# Reading a nanobody's interface with Hsp90

The starting design is a 123-residue nanobody that sits across helices and loops of the molecular chaperone Hsp90 from Veillonellaceae, touching it with all three CDRs.

The target, which may be a single domain of the protein: MTHEELKAKVQALADAASSNETVKAFANEWLAAEGTDKQAGLTKELPTVVKENIALIDETIDFMGSSTAAELFGKEAAHAMLKHAEEIKAQGAEFCDCPGCIACKDIIDHLDEI

The starting nanobody: EVQLVESGGGLVQPGGSLRLSCAASGFTISNYIMSWVRQAPGKGLEWIGTIYYDGSTSYNPSLKSLVTISRDNSKNTLYLQMNSLRAEDTATYYCAAVTYSGRYTYPRVESYWGQGTTVTVSS

The two are predicted to dock like this:
């Protein structure tokens, strides 16, 4: 994987509205460190950051079935989101399909190239 | 600035059809779960349906045969097609965008709402 390919993947972490604060902060720090020795050090931390912050599909299912999700999205919308998560799990998904988790998975799938 | 602007409302006769648009700016709609919600005069909010990140859709069962949600990512616009309209479909129609970030008990939720567009079904 080239540096520009890795940079595009880290940019996707930063750009995803669904990336949590930890992932966004890390991605932005990595991008800001472009061309410095600090960026190389941050690259060594990247695998841990993405692995610790990607949501398992069962975590998404548990959340969407919770009273917290019903309060945040409304009962009917949360139920629809729950059914969607259950459907993608049945199709073989291991992780949440939000843009932030998709970006995390893309990095996880290419860790041997970093 | 994030903005959702609904349009396409107006007066329509019973049995008619109407397509509403929701133009988004300041964010990319394919990164969000997009919904249509309506509010009839003097009533609460009623969920119509949702289009997910992957383009799949889910609908309120009571409305499923009457409505279709679609989006055009190149125009950053959400659509609601409504058919066989009845007086009871008179309402203000809103689009909403929501996304969440979370593996945690309290995930971050970002949500945006449009100002609404009014549909009146009357002969």

Every structure and outcome here is a computer prediction, unconfirmed by experiment. Residues are numbered sequentially along each chain, not by an antibody scheme.

In CDR3, Val98, Tyr100, Pro107 and Val109 cover a hydrophobic patch around the target's Phe63, Met64, Leu72 and Phe73, while Arg103 forms a salt bridge with target Glu59. The binder's Ile33, Trp47 and Tyr52 lie along the target helix spanning Glu76 to His84. Its Asn31, Tyr32 and Tyr53 meet the target loops around Ala17 and Pro99.

Each round makes one or more substitutions in the template, the best nanobody so far.

## CDR2 and the edges of CDR3

Round 1 changes Tyr53 to Lys, and predicted binding is about the same. The tyrosine rests on target Cys98 and Pro99, whereas the lysine meets target Ala17 in a different pose. Because the binder moves, this says little about lysine's fit at the original site. The template keeps Tyr53.

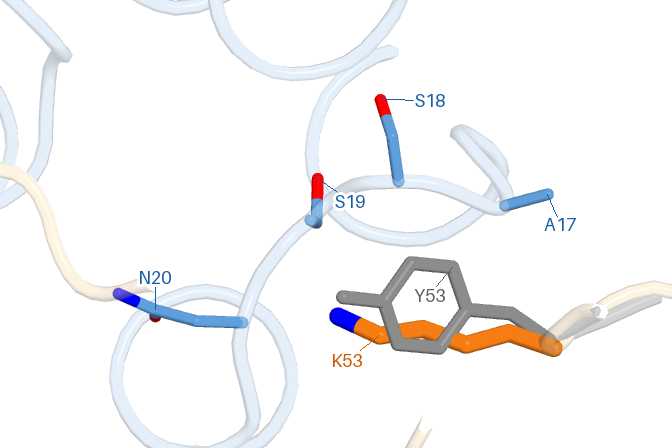
Tyr53 to Lys near target Ala17 through Asn20, with the old binder overlaid on the new pose, the old side chain gray, the new one orange and target residues blue. Each close-up shows one of several predicted models, with close polar atoms joined by dashes; the discussion ignores those that don't recur across predictions.

Round 2 takes Arg108 to Lys, which performs on a par with the template in silico. The arginine only grazes target Glu21, and lysine preserves its charge, so there may be little to lose. The variant has no reliable pose and is set aside.

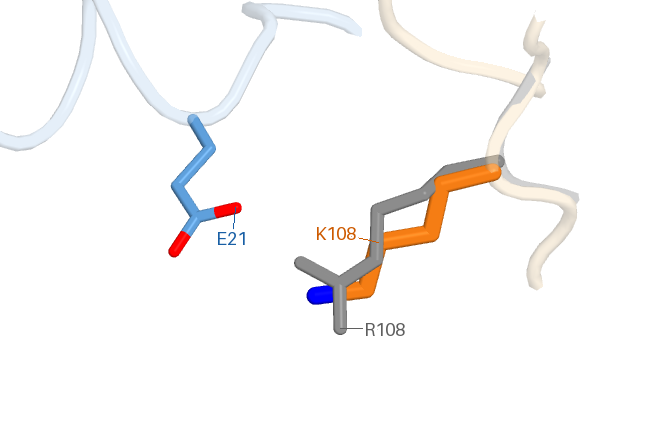
Arg108 to Lys beside target Glu21.

Round 3 combines Tyr53 to Arg, Asp54 to Leu and Ser56 to Thr. The result is less likely to bind, by the model, and is dropped. Replacing Asp54 removes a like charge near target Asp97, and Ser56 hardly reaches target His84. Losing the Tyr53 ring may outweigh any electrostatic relief, but the pose is uncertain and the effects cannot be separated.

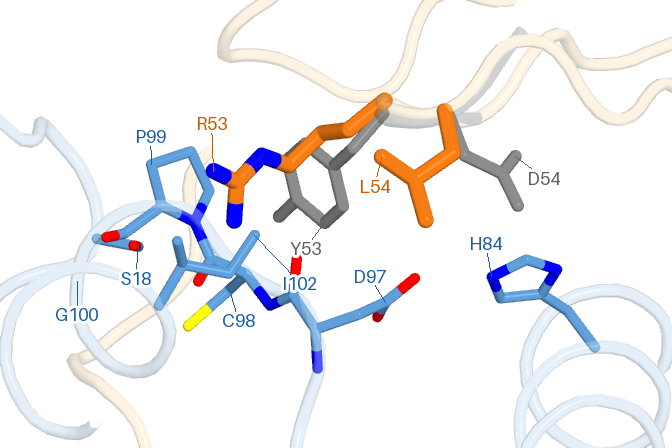
Tyr53 to Arg and Asp54 to Leu, overlaid on the template's pose near target His84, Asp97, Cys98 and Pro99.

In round 4, Ser101 to Ile leaves predicted binding essentially unchanged. The serine lies against target Asn20, and the isoleucine cannot be placed with confidence. The starting design remains the template.

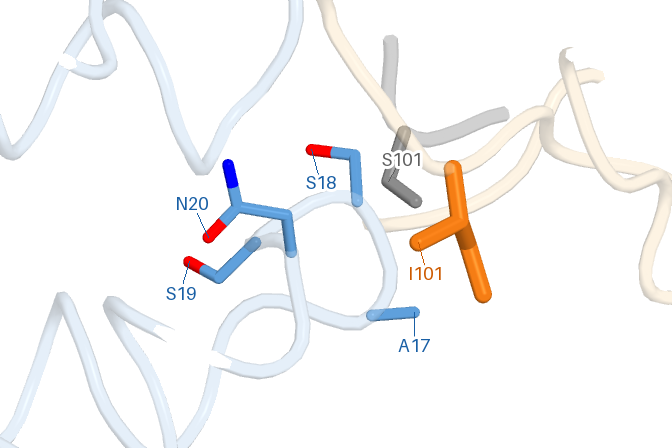
Ser101 to Ile beside target Ala17 through Asn20.

Round 5 changes Ser58 to Tyr, and predicted binding is far stronger. The serine only brushes target Ala80. The tyrosine lies against Ala80 and His84 on that helix and hydrogen bonds to His84 and Glu87. A long ring with a polar tip apparently fills a gap that serine cannot, outweighing the loss of binder Tyr52's hydrogen bond to the target's Ala80 backbone. This variant becomes the template.

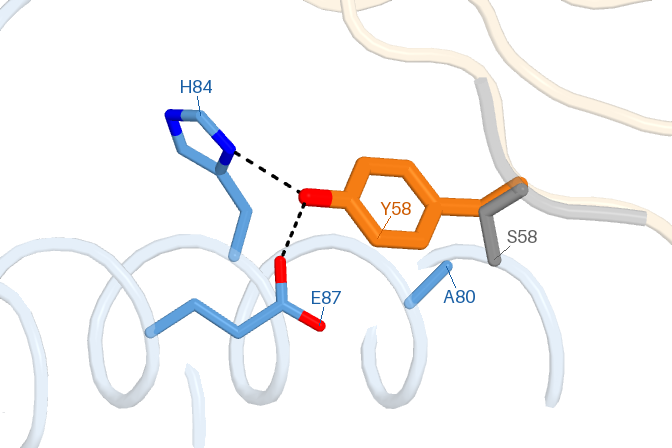
Ser58 to Tyr with target Ala80, His84 and Glu87.

## Where CDR1 and CDR3 meet the target

Round 6 brings Asn31 to Asp, Gly102 to Ile and Tyr104 to Gly. Together they outperform the template by a wide margin in silico, and all are carried forward. Ile102 takes over the surface of target Thr60 and Phe63 from Tyr104, whose replacement hardly touches the target. Binder position 31 shifts from target Ala17, its partner in the round 5 design, to Pro99.

Elsewhere, the binder's Arg103 and Arg108 gain hydrogen bonds to target Asn20 and Ala17 respectively, and Tyr53 reaches target Asp97. CDR3 may settle better with its bulk at position 102, though no single substitution can take the credit.

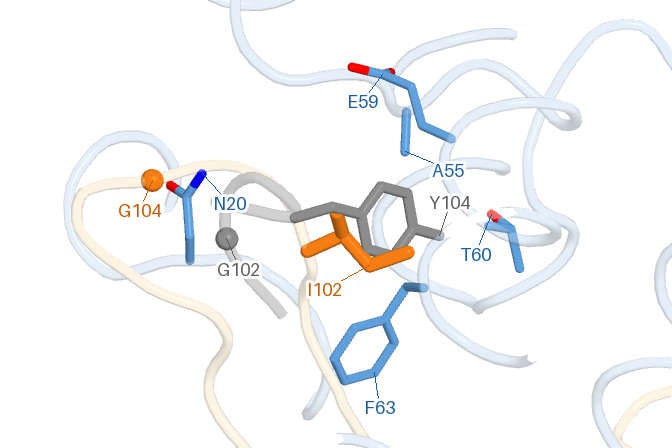
Tyr104 to Gly and Gly102 to Ile near target Asn20, Glu59, Thr60 and Phe63, with the old binder overlaid on the new pose.

With Tyr32 to Met in round 7, the design is about as likely to bind, by the model. Methionine makes less contact with target Ala17 than the ring does, while binder Thr99 gains a hydrogen bond to the target's Ser18 backbone, perhaps compensating. Tyr32 stays.

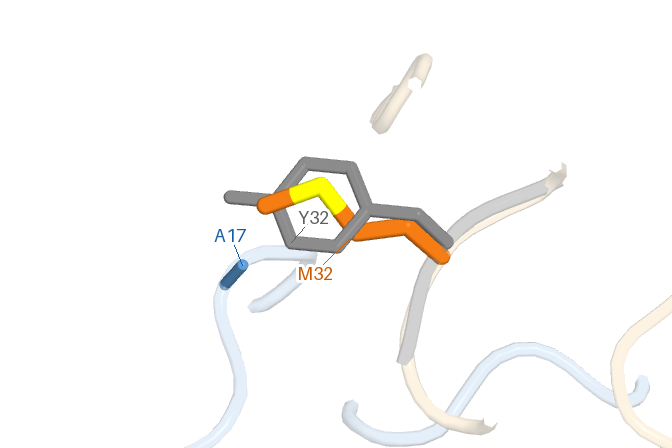
Tyr32 to Met beside target Ala17.

Round 8 tries Thr99 to Ala, and predicted binding holds steady. Both side chains touch target Ala17, suggesting that a small residue is enough here. Binder Ile102 adds contact with target Ala55 and Glu59, while Pro107 leaves target Phe63. The template is unchanged.

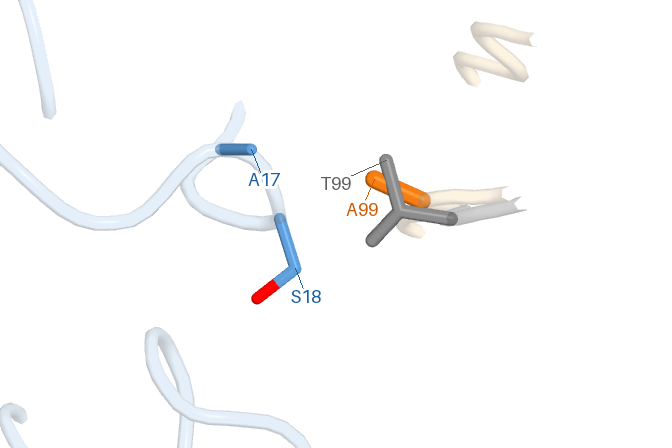
Thr99 to Ala with target Ala17 and Ser18.

## CDR2 and neighboring CDR1

Round 9 changes Tyr53 to Ser, which underperforms in silico and is not kept. The tyrosine spans target Asp97, Cys98 and Pro99, but serine finds no stable partner, and binder Asp31 also loses target Pro99. Serine is probably too short to reach this loop.

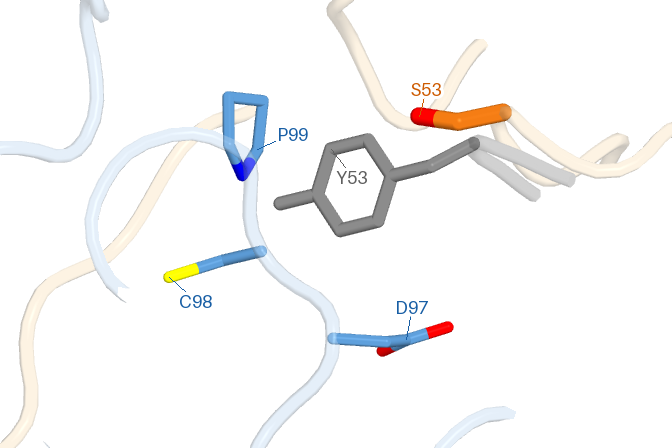
Tyr53 to Ser with target Asp97, Cys98 and Pro99.

Round 10 joins Tyr52 to Phe, Asp54 to Ile and Val109 to Ala, and predicted binding is weaker. Phe52 retains target Met81 and His84 and adds Ala80. Ile54 removes the like charge near target Asp97 but makes no lasting contact, and Ala109 still meets target Leu72 and Phe73. These contacts do not explain the decline. The template stands.

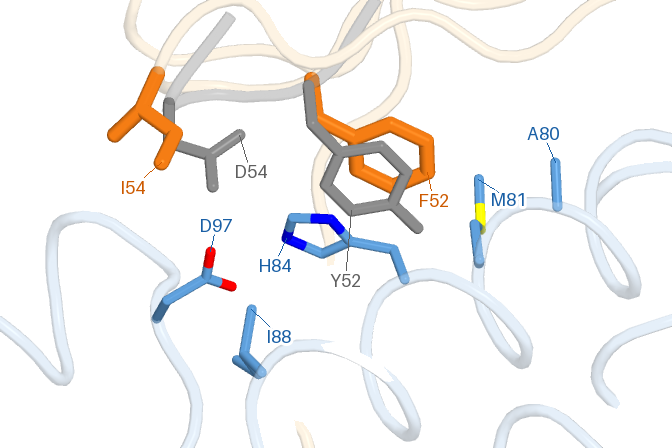
Tyr52 to Phe and Asp54 to Ile near target Ala80, Met81, His84 and Asp97.

In round 11, Ile29 to Phe makes the design more likely to bind, by the model. Neither residue holds a contact with the target, but nearby Asp31 now rests against target Ala17 and hydrogen bonds to its backbone. The larger side chain may act indirectly, by shaping CDR1. Phe29 joins the template.

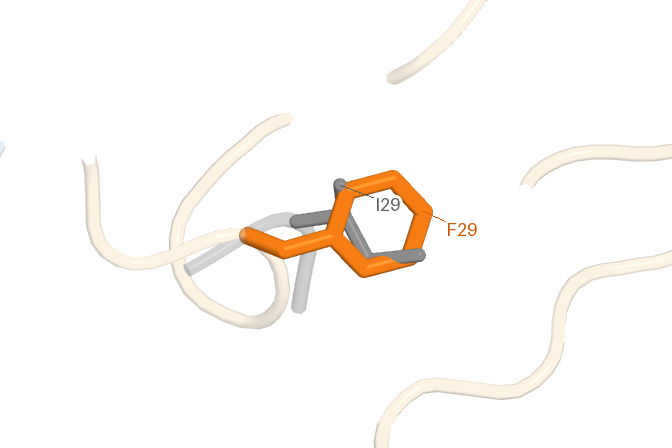
Ile29 to Phe, with no target residue close enough to be drawn.

## The binder's tyrosines and the target's Ala17 loop

Round 12 makes Tyr53 to Gly, Tyr100 to Leu and Arg108 to Ser. Predicted binding is far weaker, and the variant is discarded. In the template, Tyr53 covers the target's Pro99 loop, Tyr100 sits against target Met64, Phe73 and Cys96, and Arg108 hydrogen bonds to the target backbone from Ala17 to Ser19. Shrinking all three plausibly removes too much support, although there is no dependable pose to inspect.

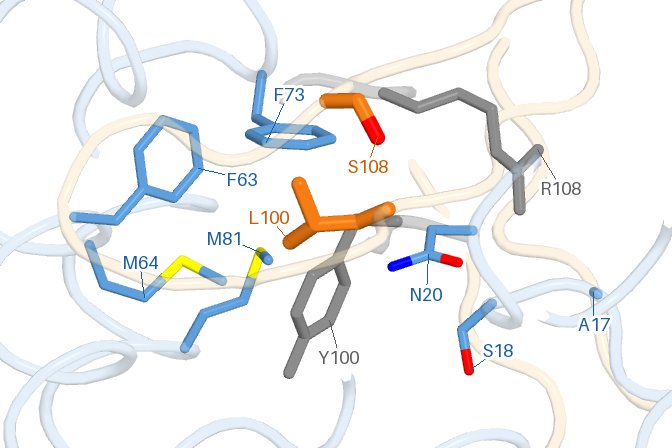
Tyr100 to Leu and Arg108 to Ser near target Ala17, Ser18, Met64 and Phe73.

Round 13 changes only Tyr100 to Ile, which roughly matches the template in silico. Isoleucine keeps target Met64 and Phe73 but loses Cys96, and some contacts elsewhere shift or disappear. Hydrophobic bulk seems to matter more here than the ring itself. The template retains Tyr100.

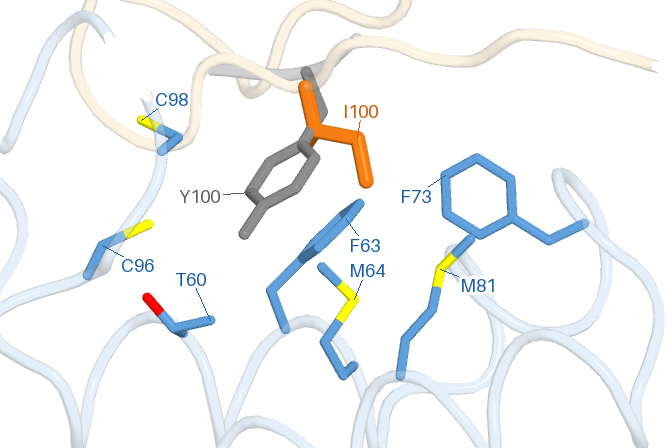
Tyr100 to Ile with target Met64, Phe73 and Cys96.

Round 14 combines Tyr52 to Thr, Tyr53 to Asn and Tyr100 to Phe, giving a design far less likely to bind, by the model. No trustworthy pose emerges, and nothing is kept. Since position 100 tolerates isoleucine, suspicion falls on the lost CDR2 rings, which cover target Met81, His84 and the Pro99 loop, but this round does not isolate them.

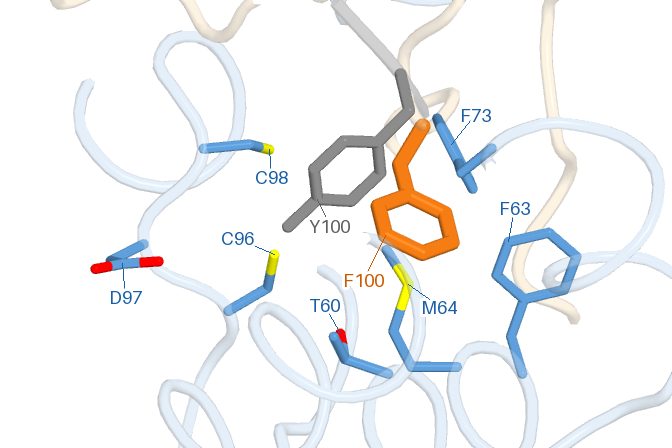
Tyr100 to Phe among target Phe63, Met64, Phe73 and Cys96.

Round 15 introduces Asp31 to Lys, Tyr53 to Phe and Ser101 to Tyr. The variant underperforms heavily in silico and is dropped. Phe53 preserves the tyrosine's contacts, but Lys31 loses target Ala17, and Tyr101 trades a hydrogen bond to the target's Ser18 backbone for contact along Ser18 to Asn20. Binder Arg108 also loses its bonds to target Ala17 and Ser19. Disrupted hydrogen bonding along this loop is a likely cause.

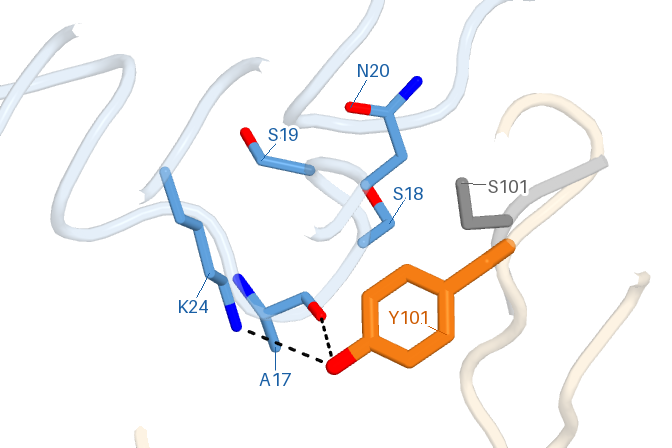
Ser101 to Tyr beside target Ala17 through Asn20 and Lys24.

In round 16, Thr99 to Trp gives weaker predicted binding. Tryptophan touches target Ser18 as well as the threonine's partner Ala17, yet the binder's Asp31 and Arg108 both lose their hydrogen bonds to Ala17. With alanine tolerated here, the large ring probably crowds its neighbors off the loop. Thr99 stays.

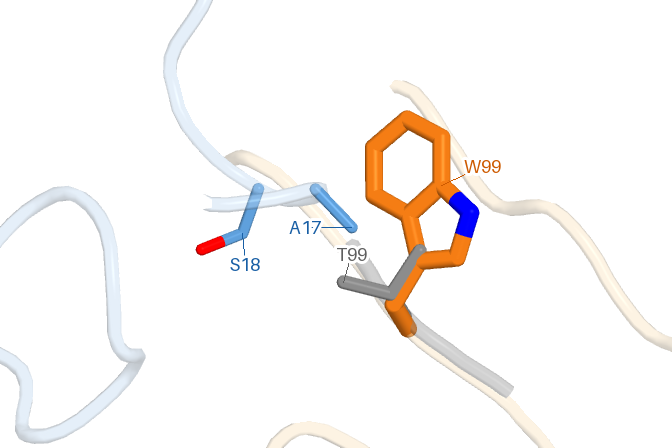
Thr99 to Trp with target Ala17 and Ser18.

## The whole interface

The best design is the round 11 template, whose predicted binding is far stronger than the start's and whose interface is modelled with confidence. It carries Ile29 to Phe, Asn31 to Asp, Ser58 to Tyr, Gly102 to Ile and Tyr104 to Gly.

Its sequence: EVQLVESGGGLVQPGGSLRLSCAASGFTFSDYIMSWVRQAPGKGLEWIGTIYYDGSTYYNPSLKSLVTISRDNSKNTLYLQMNSLRAEDTATYYCAAVTYSIRGTYPRVESYWGQGTTVTVSS

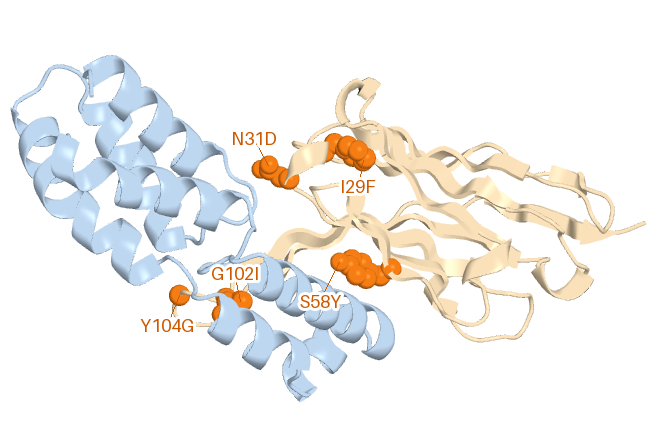
The final complex, with the target pale blue, the binder pale orange and side chains that differ from the start as orange spheres.

Against this target, the predictions favor aromatic side chains in CDR2. The clearest case is Tyr58, which offers both a ring and hydrogen bonds to the target helix at His84 and Glu87. Tyr52 lies on the same helix, and Tyr53 covers the target's Pro99 loop. In CDR3, they favor hydrophobic residues at 100, 102 and 109 over the target's Phe63 and Phe73 patch, with Gly104 accompanying Ile102 and Arg103 paired with target Glu59.

The target's Ala17 loop appears to want hydrogen bonding partners for its backbone, supplied by the binder's Asp31, Ser101 and Arg108, with Phe29 perhaps helping indirectly and a small residue at 99. The predictions argue against serine at 53, against removing several interface rings at once, and against bulk that pushes the binder's hydrogen bonds off that loop.